User: An aspartate stands out among the mostly hydrophobic residues at this site on RimM, a ribosome maturation factor from Holdemania. How does a 64-residue minibinder meet it?

Target sequence: METKQRKGESPMKKMIIGKIVNTFGIRGELKVVPDTDFVEERFAPGQTLTVCLPEGDQEVTIAAVKEHKGLLLVLLEGVTNINQVERYKGCELAVDQEALPPLAEGEYYFFQLKGLKAIDPQGNELGTVVRMEASAAQNLIRLKKPDGKQALIPYIDVFVKQVDLQAKTITLDLIEGLL

Starting binder: SRTREELEYFQKLLRILKERLRKDPEAFSAKDKKAIREIEKLVKKLEKQLAKEEYFDYLLENYQ

Here is the predicted structure of the unmutated complex.
């Protein structure tokens, strides 16, 4: 018996992050409209989500995800045909509002990096992280410089030397021409 | 165009990365070297996309 019995505990607090608007393809891919600022984090392979069903919530795990025409195409683990997921059509997707898994040392969620003060190795101000941007090739730091202009810096080890979430800084060792 | 601006950015970035790699290869991790290869692939994709956009622009200007 793996069911947990807990006196006095409230149900998980859900945060809605999207809606399943239709099924797609015979393998049971789902068309999902995301409703979150953290699409890439919330809709990543290996993430566990909750399908909000009238008969009760069900946990599902993402096996694959692809953007298609402004929507997400999502395949769930254990799903091999459309009949397994037809009841999910029209259902909302949720996550536990407080449950983000810890990342390995040296890994950070995009939201953790937003707003950090960028400094060079000598402590001089380079700017502020506006946001992280994913691309087909590389994650990029969008940096707003003190003069108000923006630069894009690849998130790679030769440039990114330290992230200090306590001090709220990111240390960048940049080559002239990147700024 | 947006494609041209993106291509120029990554071409410049790639030039900077390759020069730094030549001068100081030990500053680059294995992950960094993989990133350079991925940027090279992106540049080629953008070149193809730009060529398609320029071809359509040529058609619109010369056969309309």
């Amino acid at each position: 018996m793996e069911t947990k019995q807990r006196k006095g505990e409230s149900p998980m607090k859900k945060m809605i992050i999207g809606k399943i608007v239709n099924t797609f393809g015979i393998r049971g891919e789902l068309k999902v409209v995301p409703d979150t600022d953290f699409v890439e984090e919330r809709f990543a392979p290996g993430q566990t989500l909750t399908v909000c069903l009238p008969e009760g919530d069900q946990e599902v795990t993402i096996a694959a995800v692809k953007e298609h025409k402004g929507l997400l195409l999502v395949l769930l683990e254990g799903v091999t045909n459309i009949n397994q997921v037809e009841r999910y059509k029209g259902c909302e997707l949720a996550v536990d509002q407080e449950a983000l898994p810890p990342l390995a040392e040296g890994e950070y969620y995009f939201f953790q990096l937003k707003g950090l003060k960028a400094i060079d190795p000598q402590g001089n101000e380079l700017g502020t992280v506006v946001r992280m941007e994913a691309s087909a090739a590389q994650n990029l730091i969008r940096l707003k410089k003190p003069d108000g202009k923006q630069a894009l810096i690849p998130y790679i080890d030769v440039f990114v030397k330290q992230v200090d979430l306590q001090a709220k800084t990111i240390t960048l060792d940049l080559i002239e021409g990147l700024l | 165009s947006r494609t041209r601006e993106e291509l120029e950015y990554f071409q410049k970035l790639l030039r900077i990365l390759k020069e730094r790699l030549r001068k100081d290869p030990e500053a680059f991790s294995a992950k960094d070297k993989k990133a350079i290869r991925e940027i090279e692939k992106l540049v080629k994709k953008l070149e193809k996309q730009l060529a398609k956009e320029e071809y359509f622009d040529y058609l619109l200007e010369n056969y309309q």

Model: That is the target's Asp157, in a loop reached by the binder's connecting loop and second helix. The binder's first helix lies along target residues including Leu152, Pro154, Phe159 and Ile175. All structures and outcomes here come from prediction, with nothing measured in a laboratory.

User: How does the first trial, L17M+E38A, fare?

Model: It underperforms the start in silico. Binder Leu17 in helix 1 rests against target Phe159, and Glu38 in helix 2 against target Ala137. The variant has no reliable pose. Flexible methionine may fit less snugly, or alanine may be too short.

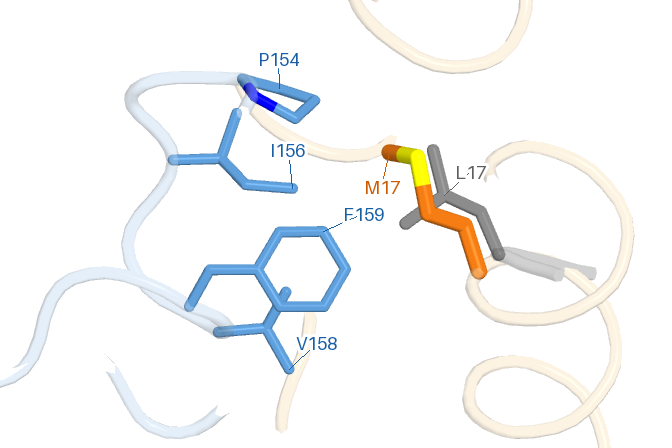
L17M near target Pro154, Ile156, Val158 and Phe159, with the old side chain gray, the new one orange and target residues blue. Dashes in these pictures mark polar contacts in a single prediction; the discussion ignores those that don't recur across predictions.

User: What about L21F+L42H, one in each helix?

Model: Predicted affinity increases, and this becomes the working design. Binder position 21 makes no consistent target contact either way, and His42 meets target Ala137 as leucine does. Elsewhere, binder Tyr9 gains contact with target Leu140, and Phe10 with Ala137. That extra packing may explain the gain, though neither substitution can be credited alone.

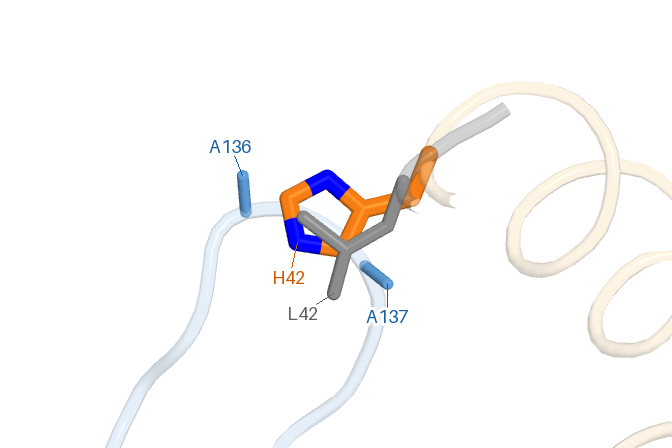
L42H beside target Ala136 and Ala137.

User: And D32N+A35N+I39Y, all in helix 2?

Model: It is far inferior to the working design by the score, with no dependable pose. Binder Asp32 hydrogen-bonds to the backbone of target Asp157 and Val158, despite the nearby like charge. Asparagine is a weaker acceptor, which may matter. Binder Ala35 grazes target Gln138 and Ile39 leans on it, so larger replacements could also crowd that spot.

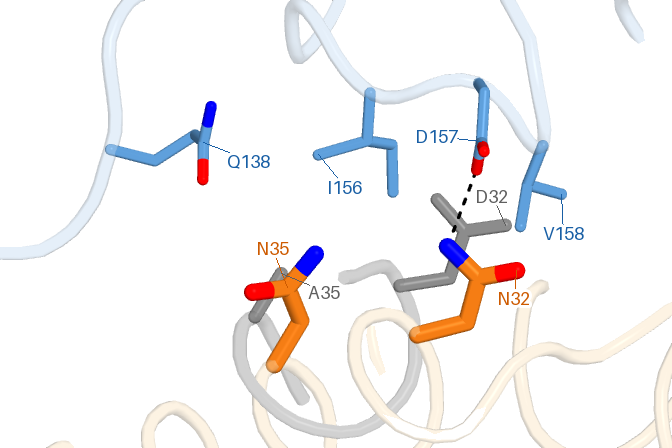
D32N+A35N near target Gln138, Ile156, Asp157 and Val158.

User: What does I16L+R20Y do in helix 1?

Model: It outperforms the working design in silico and replaces it. Binder Leu16 keeps isoleucine's contacts with target Gly177 and Leu178 but loses Ile175. Tyr20 gives up arginine's salt bridge and backbone hydrogen bond to target Asp173, while still covering Val158 and Ile175. An aromatic ring may suit that hydrophobic pair better, although the contacts alone do not explain the gain.

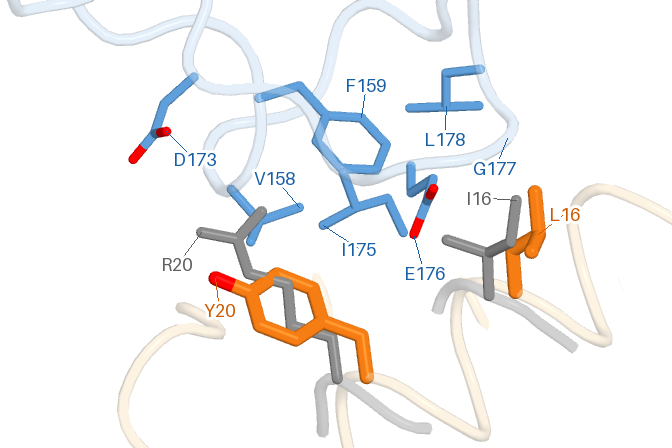
I16L+R20Y near target Val158, Asp173, Ile175, Gly177 and Leu178.

User: How does F10Q+Y20H+S29R compare?

Model: Predicted affinity decreases sharply, and the pose becomes uncertain. Binder Phe10 covers target Ala137, and Tyr20 covers Val158 and Ile175; both replacements offer less hydrophobic surface. In the binder's loop, Ser29 hydrogen-bonds to target Asp157, and arginine may be too long for that role despite its complementary charge.

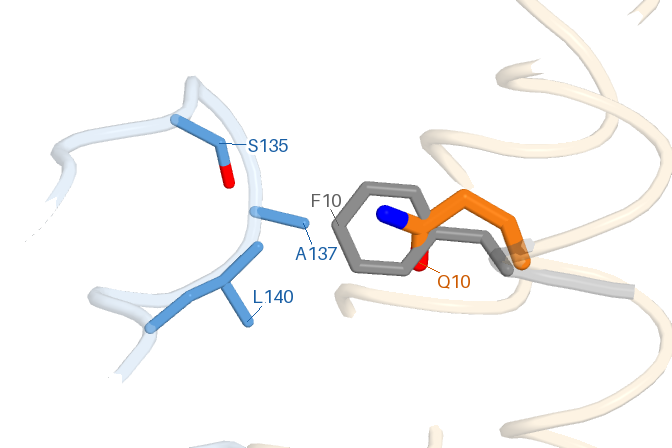
F10Q laid onto the earlier design's pose, near target Ser135, Ala137 and Leu140.

User: What happens with Y9P+D32E?

Model: The variant underperforms badly in silico and has no trustworthy placement. Binder Tyr9 in helix 1 lies against target Leu140 and Leu152 and hydrogen-bonds to the latter's backbone. Proline removes the aromatic ring and tends to disrupt helices. Glu32 keeps its charge, but its extra carbon may misalign the bonds to the target backbone.

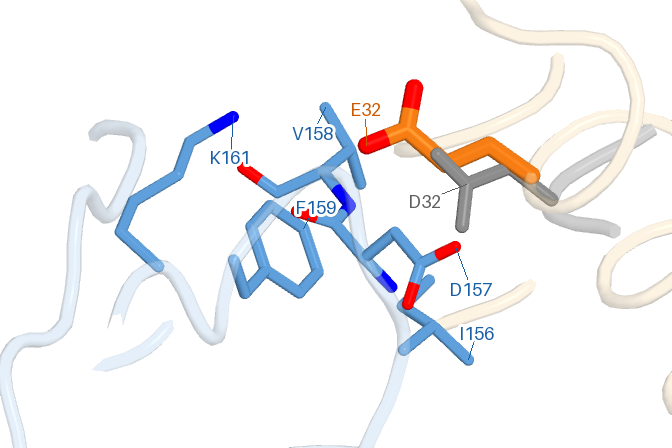
D32E laid onto the earlier design's pose, near target Ile156, Asp157, Val158 and Phe159.

User: And F10D+F28L?

Model: By the score it is much inferior, and no clear pose emerges. Aspartate puts a charge where binder Phe10 meets nonpolar target Ala137. Leucine shrinks binder Phe28, the loop residue against target Val158. Losing either ring could loosen the packing.

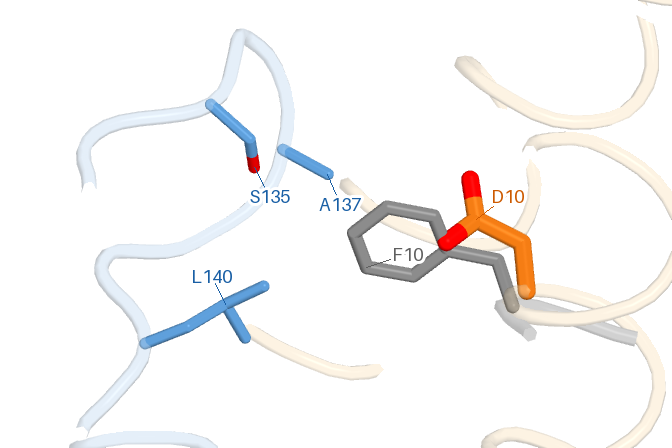
F10D laid onto the earlier design's pose, near target Ser135, Ala137 and Leu140.

User: What about F28L+D32N+A35L?

Model: Predicted affinity decreases steeply, leaving the pose unresolved. The substitutions alter binder Phe28's contact with target Val158, Asp32's bonds to the target backbone, and Ala35's fit against target Gln138. F28L and D32N each appear in an earlier weak variant, but always in company, so the blame cannot be divided.

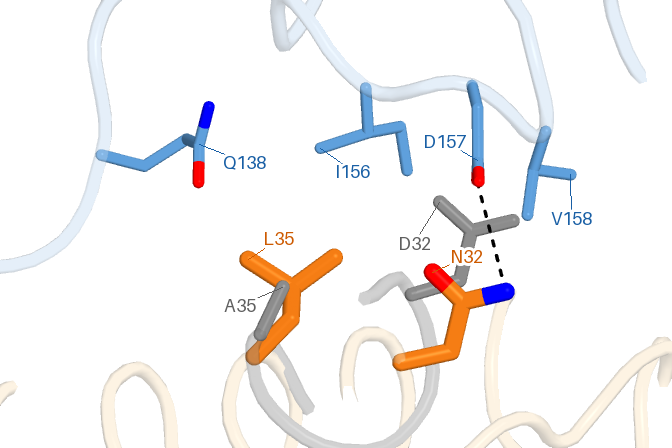
D32N+A35L near target Gln138, Ile156, Asp157 and Val158.

User: How does A35V+H42I do?

Model: It underperforms by a wide margin in silico, without a settled pose. Binder Ala35 touches target Gln138, and His42 touches Ala137. Both replacements branch at the beta carbon, which helices favor less. Valine, like asparagine and leucine, may also be too large for position 35.

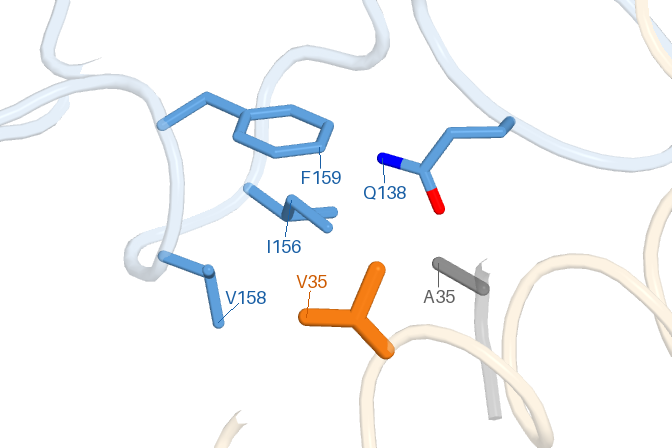
A35V near target Gln138, Ile156, Val158 and Phe159.

User: And D32V+I39H?

Model: This pair is far inferior by the score, with no reliable placement. Valine's side chain cannot form the hydrogen bonds that binder Asp32 makes to the target backbone, so removing the like charge may come at too high a price. Histidine also changes the shape and polarity of binder Ile39, which lies against target Gln138.

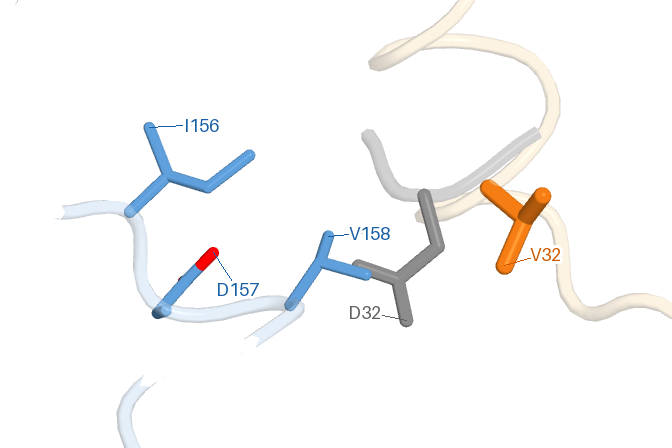
D32V near target Ile156, Asp157 and Val158.

User: What comes of Y9F+L16K?

Model: Predicted affinity decreases, and the pose shifts. Binder Phe9 still meets target Leu140 and Leu152, but without the hydroxyl it loses the backbone hydrogen bond. Lys16 keeps contact with target Gly177 and bonds to its backbone, while losing Leu178. The new bond apparently does not make up for those losses.

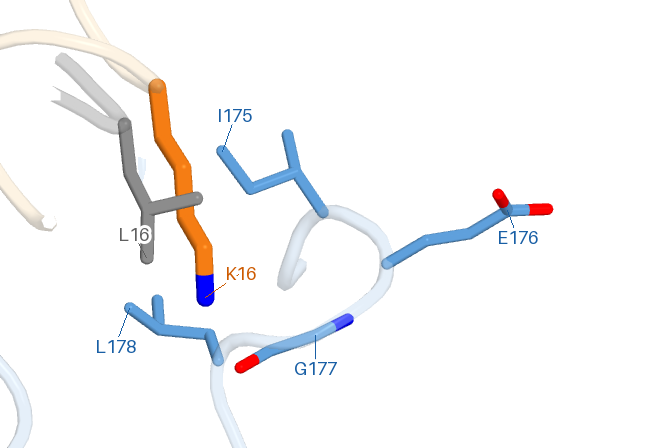
L16K near target Ile175, Glu176, Gly177 and Leu178.

User: What about Y9L+A27W+I39S?

Model: It heavily underperforms in silico, and its placement is uncertain. Leucine lacks the ring and hydroxyl that binder Tyr9 presents to target Leu152. Tryptophan adds bulk in the binder's loop, where Ala27 just brushes target Val158, and serine offers target Gln138 less surface than Ile39. Any of these could contribute.

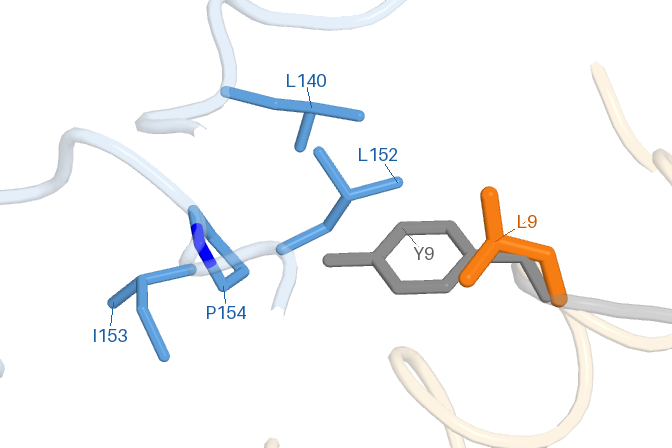
Y9L near target Leu140, Leu152, Ile153 and Pro154.

User: How does E6L+L17I+K31V turn out?

Model: Predicted affinity decreases greatly, and no firm pose is found. Binder Leu17 nestles against target Ile156 and Phe159, and isoleucine, like methionine, may have the wrong shape. Binder Glu6 in helix 1 has no lasting target contact, while Lys31 in helix 2 skims target Asp157, so valine removes a potentially helpful positive charge.

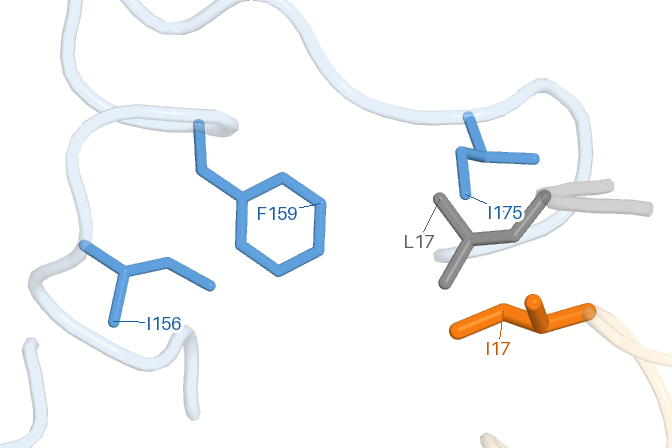
L17I near target Ile156, Phe159 and Ile175.

User: And Y20N+D32Y?

Model: It is inferior by the score and adopts a different pose. Binder Asn20 loses tyrosine's contacts with target Val158 and Ile175. Tyr32 abandons the Asp157 backbone and lands against target Ile175 instead. Losing both attachments plausibly lets the binder settle in a less favorable position.

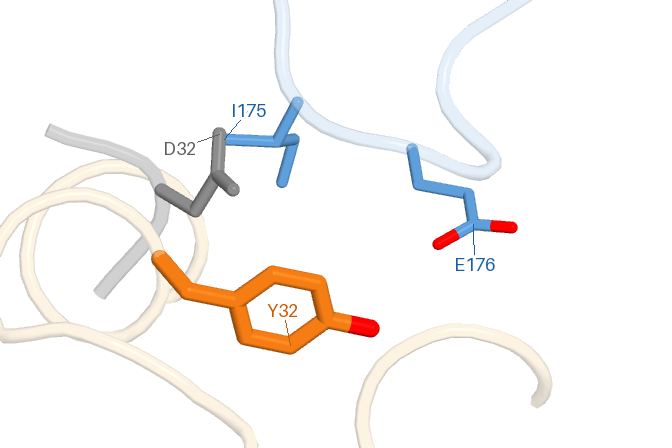
D32Y near target Ile175 and Glu176, with the old binder laid onto the new pose.

User: What does S29T+K31R+Y63G do?

Model: It is superior by the score and becomes the working design. Binder Thr29 preserves serine's hydrogen bond to target Asp157, and Arg31 turns lysine's glancing contact into a salt bridge with that same aspartate. Position 63, in the binder's tail, has no stable target contact before or after. The salt bridge is the likeliest explanation, though no variant isolates it.

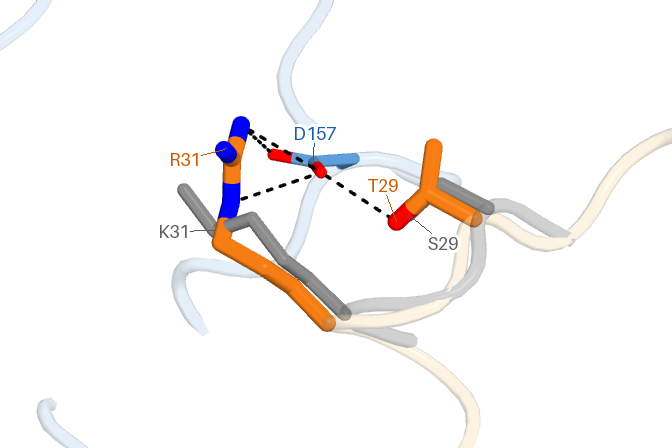
S29T+K31R beside target Asp157.

User: Which design is best overall?

Model: The one carrying I16L+R20Y+L21F+S29T+K31R+L42H+Y63G. It far outperforms the start in silico, and its interface is predicted with confidence.

Final binder: SRTREELEYFQKLLRLLKEYFRKDPEAFTARDKKAIREIEKHVKKLEKQLAKEEYFDYLLENGQ

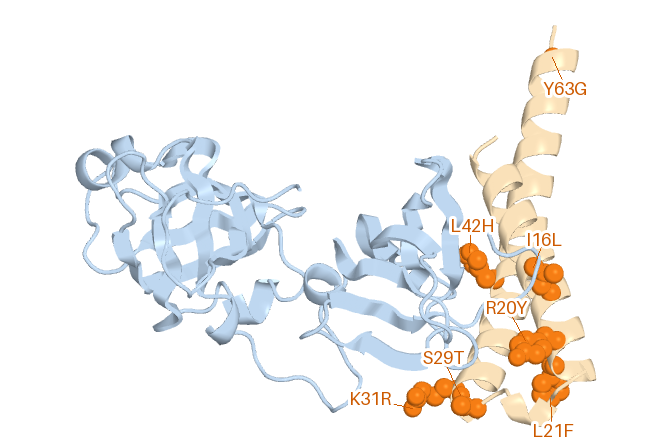
The whole final complex, with the target pale blue, the binder pale orange and side chains that differ from the start as orange spheres.

User: So what does this target want from a binder?

Model: The predictions favor hydrophobic packing along helix 1. Binder Tyr9 supplies a ring and hydroxyl for target Leu152, and Phe10 covers Ala137. Binder leucines 13, 16 and 17 meet target Pro154, Leu178 and Phe159 respectively, while aromatic Tyr20 and Phe28 cover Val158. Binder Lys12 adds a hydrogen bond to the target's Gly177 backbone.

Around target Asp157, they favor a small hydroxyl side chain at binder position 29, arginine at 31, and aspartate at 32 to bond with the backbone. Further along helix 2, binder Ala35, Glu38 and Ile39 meet target Gln138, and His42 meets Ala137.

The predictions discourage replacing binder Tyr9, Asp32 or Ile39, enlarging Ala35, reshaping Leu17, shrinking Phe28, and putting small polar residues at 10 or 20. Since every trial combines substitutions, each single-position preference remains an inference.